# Designing a minibinder against a Rikenella AAA family ATPase

The starting design was a 73-residue minibinder, and its target was an AAA family ATPase from an uncultured Rikenella species. All structures and outcomes described here were computed rather than measured, so they remain plausible but unverified predictions.

Target sequence: MIHRTLEDKLRQLATKYPFVTITGPRQSGKSTLAEMTFPDYHRVSLEDLDNRAFAAEDPRGFIATYPARTIIDEVQRVPSLLSYLQTHADRERQTGMYILTGSQNTELMEAVDQS

Starting binder sequence: QKYEYYLVPNPNEKDEDGNPIYLALVRRGDKITPLNIKAKGPGSGVALPDIPESKYSQEELEKLVKEAEKAAQ

This is the structural model for those sequences.
């Protein structure tokens, strides 16, 4: 019952903003929460070295592959991607484009806010 | 053990409009961990405050979860 309230809040935020971020320590269930709340979203993890290399070396191609409705896990692994995601979202002006999960590193999240 | 997720009112903080600020909590076994949830877009779109792990003790988090569970019954 109570956990459905958090899922409802996340869905509400996704109707208003292009990004919803979930950060917390490892094994805190943040990826599970994102997947439960947005089961129809594409899922891509930047723990996977091939995904990480793709995002780092060709961020425009990465965004073309995942242009919206995508959960990106461990986004702090490719900090440069965040600026590309923000620019893309500013142009598209859609809500609920990305659910971003990451370890507790608020400096990376503030860097995206500054871009 | 399963993850249990909670959205609980923060008993000590209100936003600028006097509305409660909420905590996002995850329980697994006997450990309760706050999650930082932000919403971002053009301009400032943060929906929940950034809550460092050290701000609340495990006892305080357990009390908040117990109160949320009782209210849901």
């Amino acid at each position: 019952m109570i956990h459905r309230t958090l899922e409802d809040k996340l869905r509400q935020l996704a109707t208003k903003y292009p990004f919803v971020t979930i950060t917390g320590p490892r094994q805190s269930g943040k990826s599970t929460l994102a997947e439960m709340t947005f089961p129809d979203y594409h899922r891509v993890s930047l723990e996977d070295l091939d995904n990480r290399a793709f995002a780092a070396e060709d961020p425009r191609g990465f965004i073309a592959t995942y242009p919206a409705r995508t959960i990106i896990d461990e986004v702090q692994r490719v900090p440069s991607l965040l600026s590309y995601l923000q620019t893309h979202a500013d142009r598209e002006r859609q809500t609920g484009m990305y659910i971003l999960t990451g370890s507790q590193n608020t400096e990376l999240m503030e860097a995206v806010d500054q871009s | 053990q399963k993850y249990e997720y909670y959205l609980v009112p923060n008993p000590n903080e209100k936003d600028e409009d006097g509305n409660p600020i909420y905590l996002a909590l995850v329980r697994r076994g006997d450990k309760i961990t706050p999650l930082n949830i932000k919403a971002k877009g053009p301009g400032s779109g943060v929906a929940l405050p950034d809550i460092p792990e050290s701000k609340y003790s495990q006892e305080e988090l357990e009390k908040l979860v117990k109160e949320a569970e009782k209210a849901a019954q």

The binder's third strand lay alongside a target strand, with binder Asn36, Lys38 and Lys40 forming backbone hydrogen bonds to target Thr23, Thr21 and Phe19. Between them, binder Ile37 and Ala39 reached a helix carrying target Leu10 and Leu13. Binder Tyr5, Leu7 and Ala24, from the first two strands, gathered around target Leu6.

Each round modified the best design so far, and mutations were carried forward only if the variant improved on it.

## Round 1: L35A+E53D

With L35A+E53D, the binder's predicted affinity fell sharply. Binder Leu35, on the third strand, had only grazed the target around Ile22 and Leu33, while loop residue Glu53 had no stable contact. Yet the variant could not be placed reliably, a loss those sparse contacts did not explain.

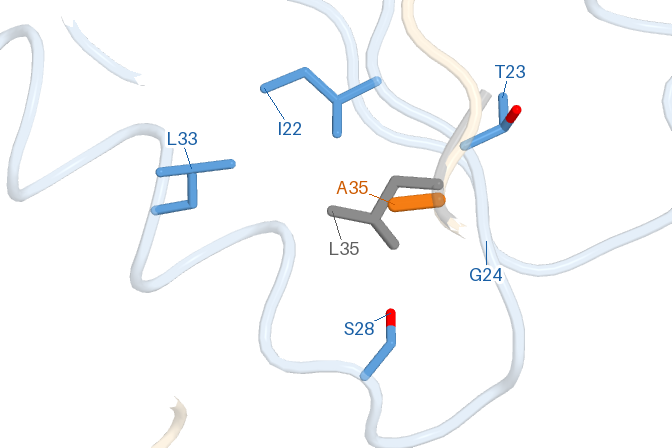
L35A near target Ile22, Ser28 and Leu33, with the old side chain gray, the new one orange and target residues blue. Each close-up shows one of several predicted models, with close polar atoms joined by dashes; only those that persist from model to model count as bonds in the text.

## Round 2: Y5F+E53S

According to the prediction, the Y5F+E53S variant bound about as well as the starting design. Without its hydroxyl, binder residue 5 lost hydrogen bonds to the backbone of target Gly29 and Leu33, but its ring still lay against Leu6, Leu33 and Met36. Binder Ser53 stayed out of the interface. Ring packing seemed to matter more than those bonds.

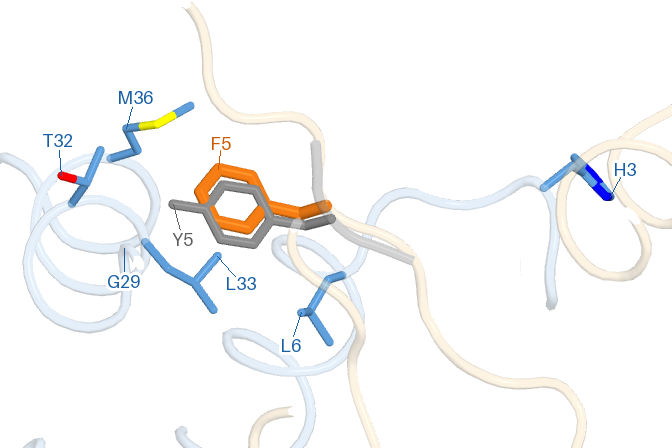
Y5F among target Leu6, Gly29, Leu33 and Met36.

## Round 3: Y5W+L35G

In a word, the prediction for Y5W+L35G was worse, and by a wide margin. No dependable binding arrangement emerged. Tryptophan may have crowded the site of binder Tyr5, or glycine may have loosened the third strand, but the two effects could not be separated.

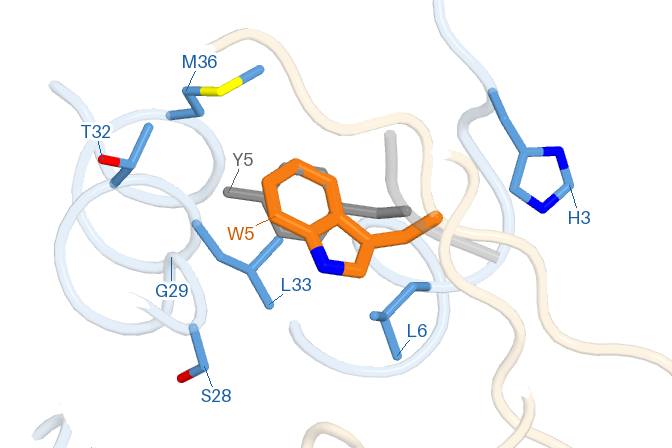
Y5W beside target Leu6, Thr32, Leu33 and Met36.

## Round 4: Y5F+K38A

When the binder carried Y5F+K38A, its computed affinity held roughly steady. Binder Phe5 again rested on target Leu33 and Met36. Binder Ala38 lost one hydrogen bond to target Thr21 but kept the backbone pairing, which requires no lysine side chain.

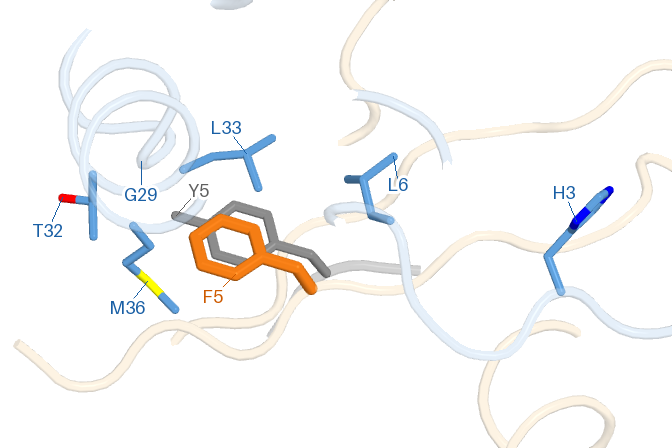
Y5F with target Gly29, Thr32, Leu33 and Met36.

## Round 5: L7T+L35E

The L7T+L35E variant was predicted to bind far worse than the starting design. Its position on the target became uncertain. Binder Leu7 had covered target Thr5, Leu6 and Lys9, and threonine offered less nonpolar surface for that job. Glutamate at binder position 35 may also have put a charge in poorly hydrated surroundings.

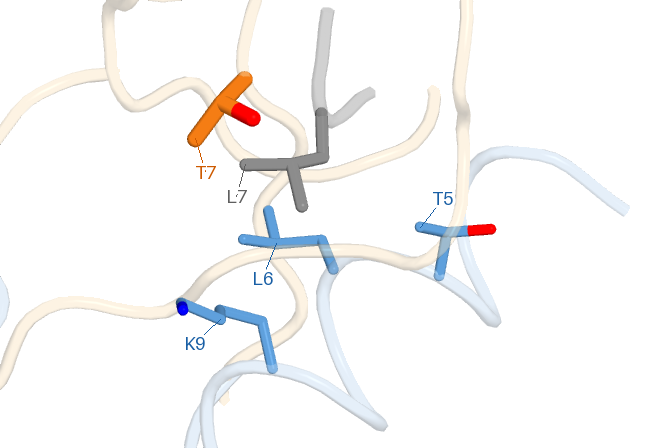
L7T near target Thr5, Leu6 and Lys9, with the variant overlaid on the earlier pose.

## Round 6: Y6W+A24F

The short verdict on Y6W+A24F was much worse predicted binding. Binder Trp6 reached target Ile2, and binder Phe24 kept alanine's contact with target Leu6. However, binder Tyr5 lost target Met36 and its bond to Leu33, while binder Leu7 came off target Leu6. The added bulk probably displaced these neighbours.

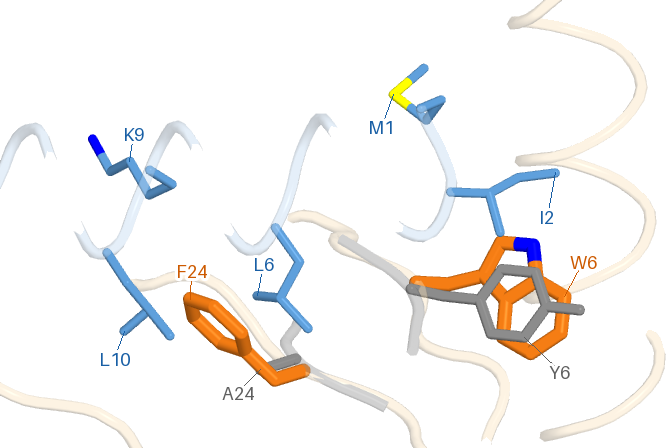
Y6W+A24F beside target Ile2, Leu6 and Lys9.

## Round 7: V26L+I37L

With V26L+I37L in place, modelled affinity dropped steeply. Binder Leu26, on the second strand, gained packing against target Ser28 and Gly29, but binder Tyr5 lost its bond to that glycine. Binder residue 37 traded target Ile22 for Leu6. Both mutations removed beta branching, which generally suits strands, so shape may have mattered as much as hydrophobicity.

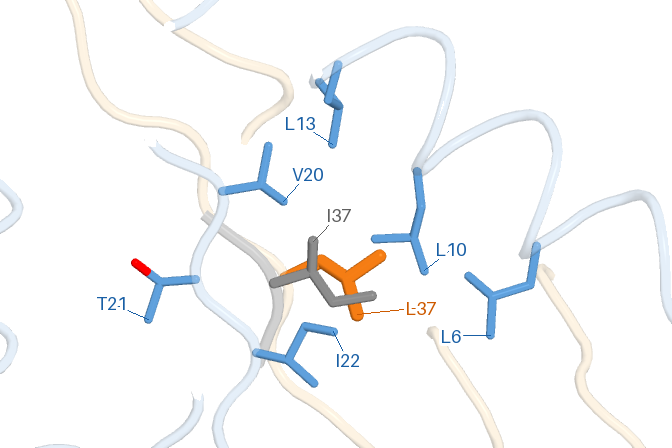
I37L among target Leu6, Leu10 and Ile22.

## Round 8: K38Q+A47D

By the prediction, K38Q+A47D bound much like the starting design. Binder Gln38 preserved the backbone pairing with target Thr21, and loop residue Asp47 only brushed target Thr21 and Leu82. Binder Leu35 settled against target Ile22 without evident benefit.

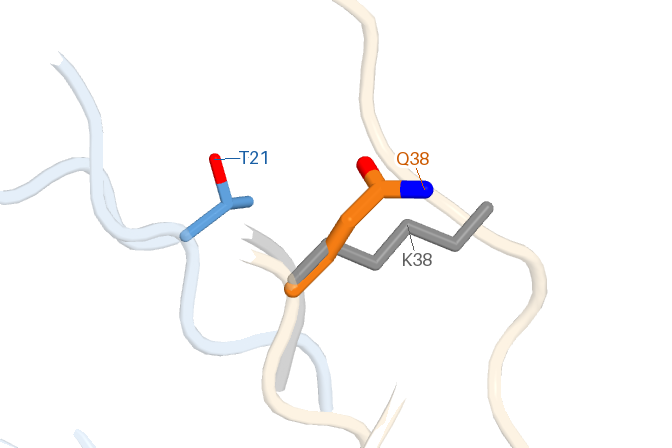
K38Q opposite target Thr21.

## Round 9: Y5T+A24W

Summed up briefly, Y5T+A24W was predicted to be far worse. Binder Thr5 retained only target Leu6 from tyrosine's broad footprint. Binder Trp24 reached target Lys9, but binder Tyr3 and Leu7 lost target Gly29 and Leu6, respectively. As in round 6, a large ring at position 24 accompanied disrupted packing nearby, though neither round isolated it.

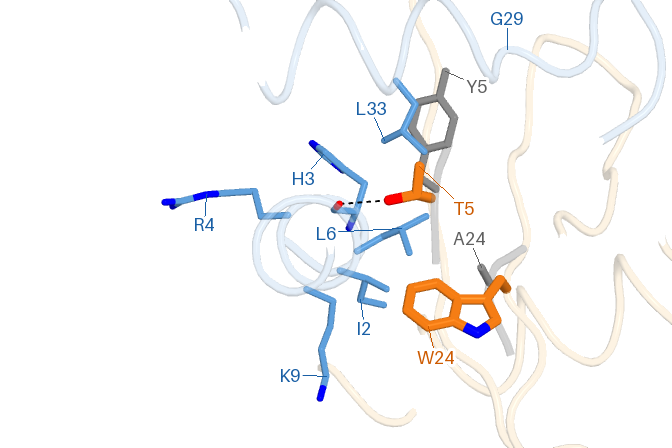
Y5T+A24W near target Leu6, Lys9, Gly29 and Leu33.

## Round 10: L7M+A47M

Once the binder carried L7M+A47M, its expected affinity fell. Binder Met7 kept target Leu6 and Lys9 but lost Thr5, and binder Met47 scarcely reached target Thr21. Binder Tyr5 also lost its bond to target Leu33. Flexible methionine may have fitted the helix less snugly than leucine.

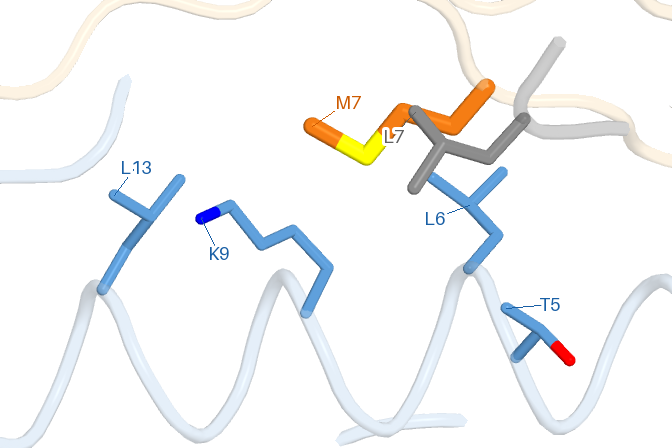
L7M beside target Thr5, Leu6 and Lys9.

## Round 11: G45W

The G45W variant was computed to bind about the same as the starting design. Where the binder's loop glycine had made no lasting contact, tryptophan met target Thr21. The binder shifted, bringing its Val46 onto target Tyr17 while its Lys38 lost a bond to target Thr21. Gains and losses apparently cancelled.

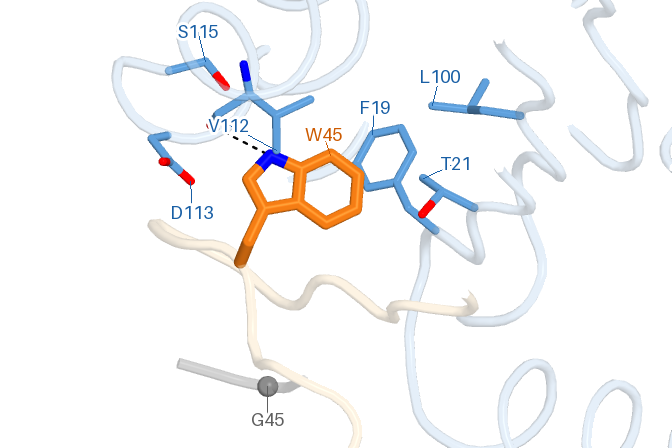
G45W near target Phe19, Thr21 and Val112, with the old binder overlaid on the new pose.

## Round 12: L35S

The word for L35S was worse, with a large predicted loss. No reliable pose remained, and this time the change at binder position 35 stood alone. Since leucine had touched the target only lightly, its hydrophobic bulk may have served to support the binder's pairing strand.

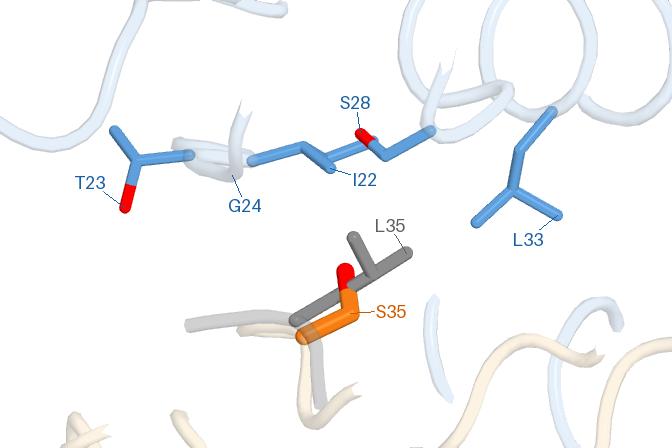
L35S near target Ile22, Ser28 and Leu33, with the variant overlaid on the earlier pose.

## Round 13: K40Y+P42Y

With K40Y+P42Y, predicted affinity rose, and both mutations were kept. Binder Tyr40 retained the pairing and packing with target Phe19 and added Thr21 and Val112. In the following loop, binder Tyr42 kept target Pro18, reached Arg93 and Gln94, and hydrogen bonded to the backbone of Ala89 and Gln94. The pose also shifted. Broad rings with polar tips plausibly suited this mixed surface, although neither mutation could be credited alone.

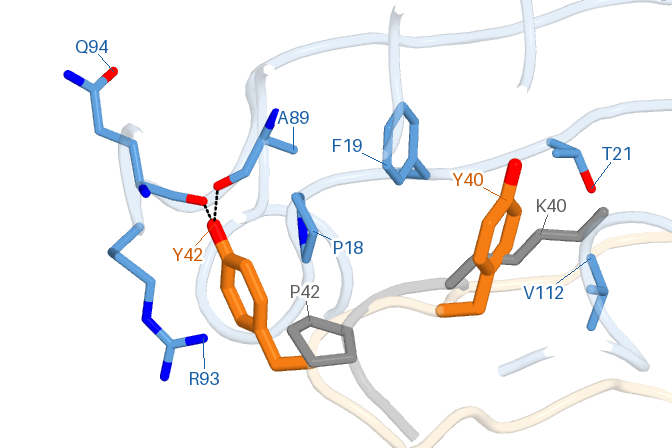
K40Y+P42Y among target Pro18, Phe19, Arg93, Gln94 and Val112.

## Round 14: N36V

According to the prediction, N36V bound better than the best design so far, and it was carried forward. Binder Val36 kept the backbone bond to target Thr23 but lost asparagine's packing there. As the binder moved, its Pro20 met target Leu13 and Tyr17 and its Tyr22 met target Lys9, while its Tyr40 left target Val112. Valine's preference for strands may have steadied the pairing.

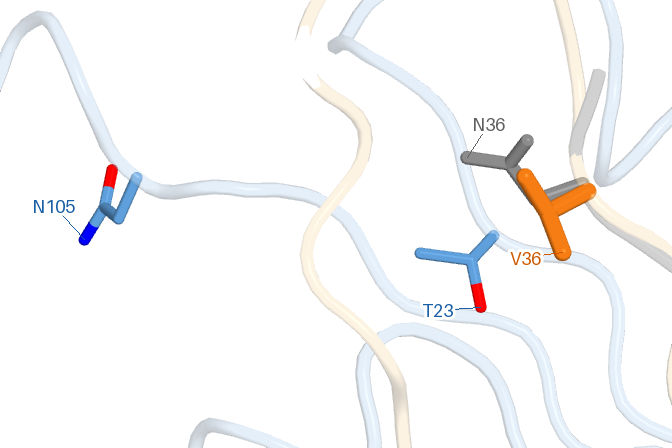
N36V beside target Thr23 and Asn105.

## Round 15: Y5F

In a word, the computed effect of Y5F was neutral. Binder Phe5 lost target His3 and the bond to Gly29 but kept its packing with Leu6, Gly29, Leu33 and Met36. Elsewhere, binder Ser44 gained a bond to target Gln86. The hydroxyl again looked dispensable, but without an improvement tyrosine stayed.

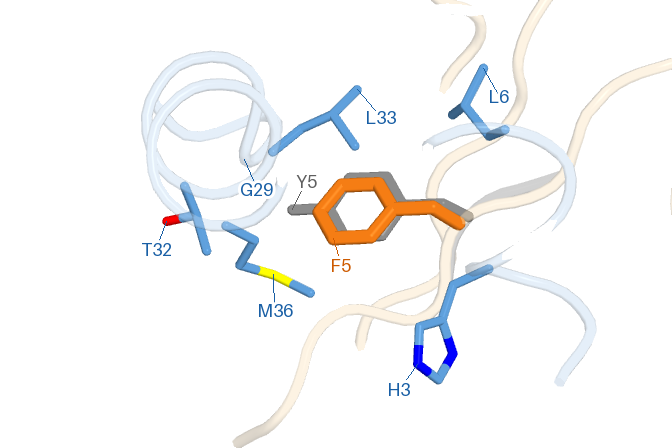
Y5F among target His3, Leu6, Gly29 and Met36.

## Round 16: Y22G+K38A

When the binder carried Y22G+K38A, its modelled affinity increased, and both mutations were retained. On the second strand, binder Gly22 gave up tyrosine's contacts with target Lys9 and Leu13, while binder Ala38 stayed paired with target Thr21. Binder Pro49 and Asp50 replaced Ile51 in contacting target Thr23. The local contacts did not explain the gain, though this loop rearrangement may have contributed.

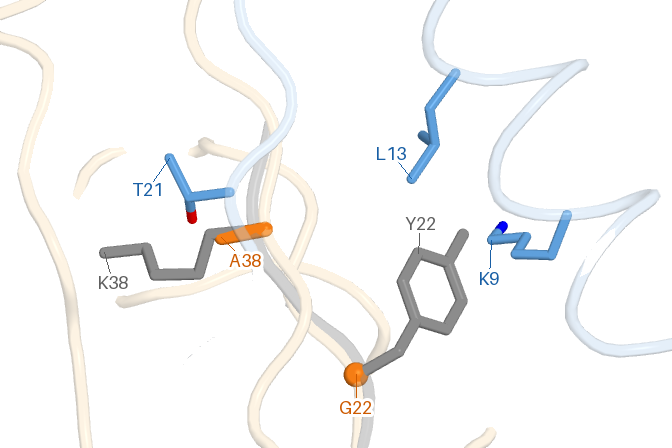
Y22G+K38A near target Lys9, Leu13 and Thr21.

## Round 17: L35Y+A38H

The L35Y+A38H variant was predicted to bind much worse than the best design so far. Binder Leu35 had rested on target Lys30; tyrosine added Ile22, Ser28 and Leu33, plus hydrogen bonds to the nearby backbone. Binder His38 kept its strand pairing. However, binder Tyr5 lost packing against target Gly29, and binder Pro49 and Asp50 left target Thr23. The new contacts may have come at the expense of the overall fit.

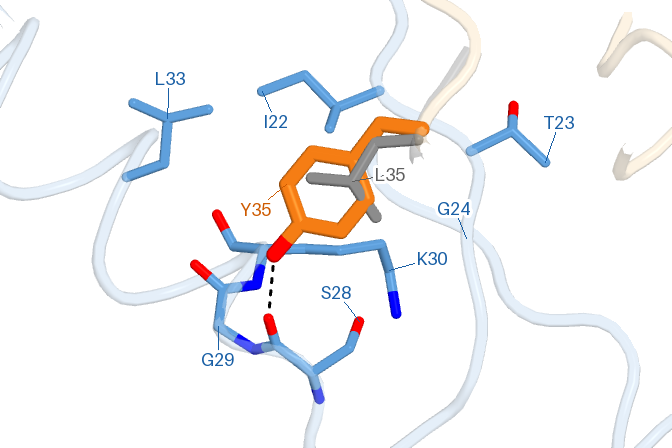
L35Y among target Ile22, Ser28, Gly29, Lys30 and Leu33.

## Round 18: Y42F+D50P

The one-word prediction for Y42F+D50P was worse. Binder Phe42 stayed on target Pro18 and Arg93 but lost tyrosine's hydrogen bonds to the backbone of Arg93 and Gln94. Binder Pro50 lost aspartate's contact with target Thr23. Either the missing hydroxyl or the stiffened loop could have been responsible.

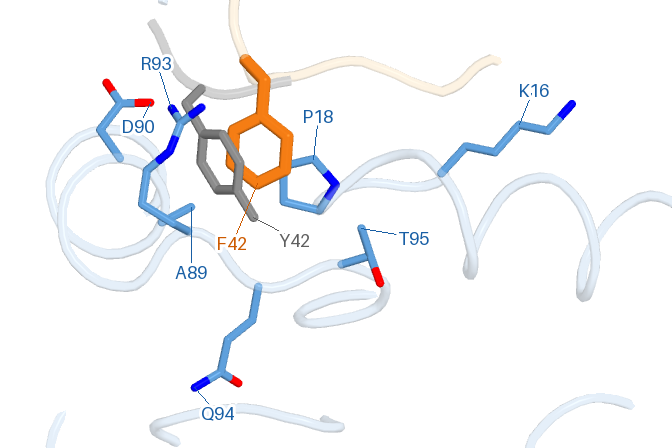
Y42F beside target Pro18, Asp90, Arg93 and Gln94.

## Round 19: A72L

With A72L, the binder's expected affinity declined. Near the end of the binder's helix, alanine had skimmed target Ile2 and Thr5, whereas leucine packed against Ile2. That closer contact did not account for the decline.

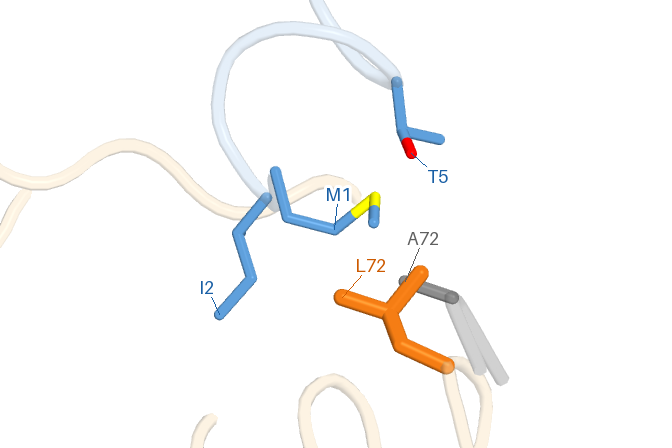
A72L near target Met1, Ile2 and Thr5.

## The resulting design

The best design overall came from round 16 and carried Y22G+N36V+K38A+K40Y+P42Y. It was predicted to bind far better than the start, with a confidently modelled interface.

Final binder sequence: QKYEYYLVPNPNEKDEDGNPIGLALVRRGDKITPLVIAAYGYGSGVALPDIPESKYSQEELEKLVKEAEKAAQ

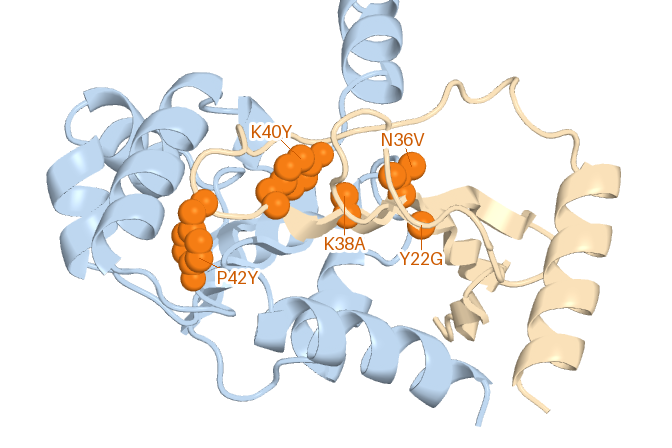
The whole final complex, with the target pale blue, the binder pale orange and side chains that differ from the start as orange spheres.

## What this target wants from a binder

The predictions favored a binder strand paired with target Phe19, Thr21 and Thr23. Valine suited binder position 36, while position 38 worked through its backbone and accepted lysine, glutamine or alanine. Tyrosines at binder positions 40 and 42, introduced together, covered target Pro18 and Phe19 and reached the backbone around Gln94. The binder's following loop extended the interface to target Gln86, Asp90 and Gln104.

Against the target's helices, the predictions favored closely fitted hydrophobic side chains: tyrosine or phenylalanine at binder position 5, together with Leu7, a small Ala24, Ile37 and Ala39. Binder position 35 needed leucine, as every variant replacing it fared far worse.

Besides replacing that leucine, the predictions argued against leucine at binder position 72. More tentatively, because the mutations came in pairs, they disfavored large rings at position 24, threonine or tryptophan at 5, threonine or methionine at 7, leucines at 26 and 37, and removing the hydroxyl at 42. Extra contacts alone were a poor guide to predicted affinity, especially when they disturbed the packing around binder Tyr5 and Leu7.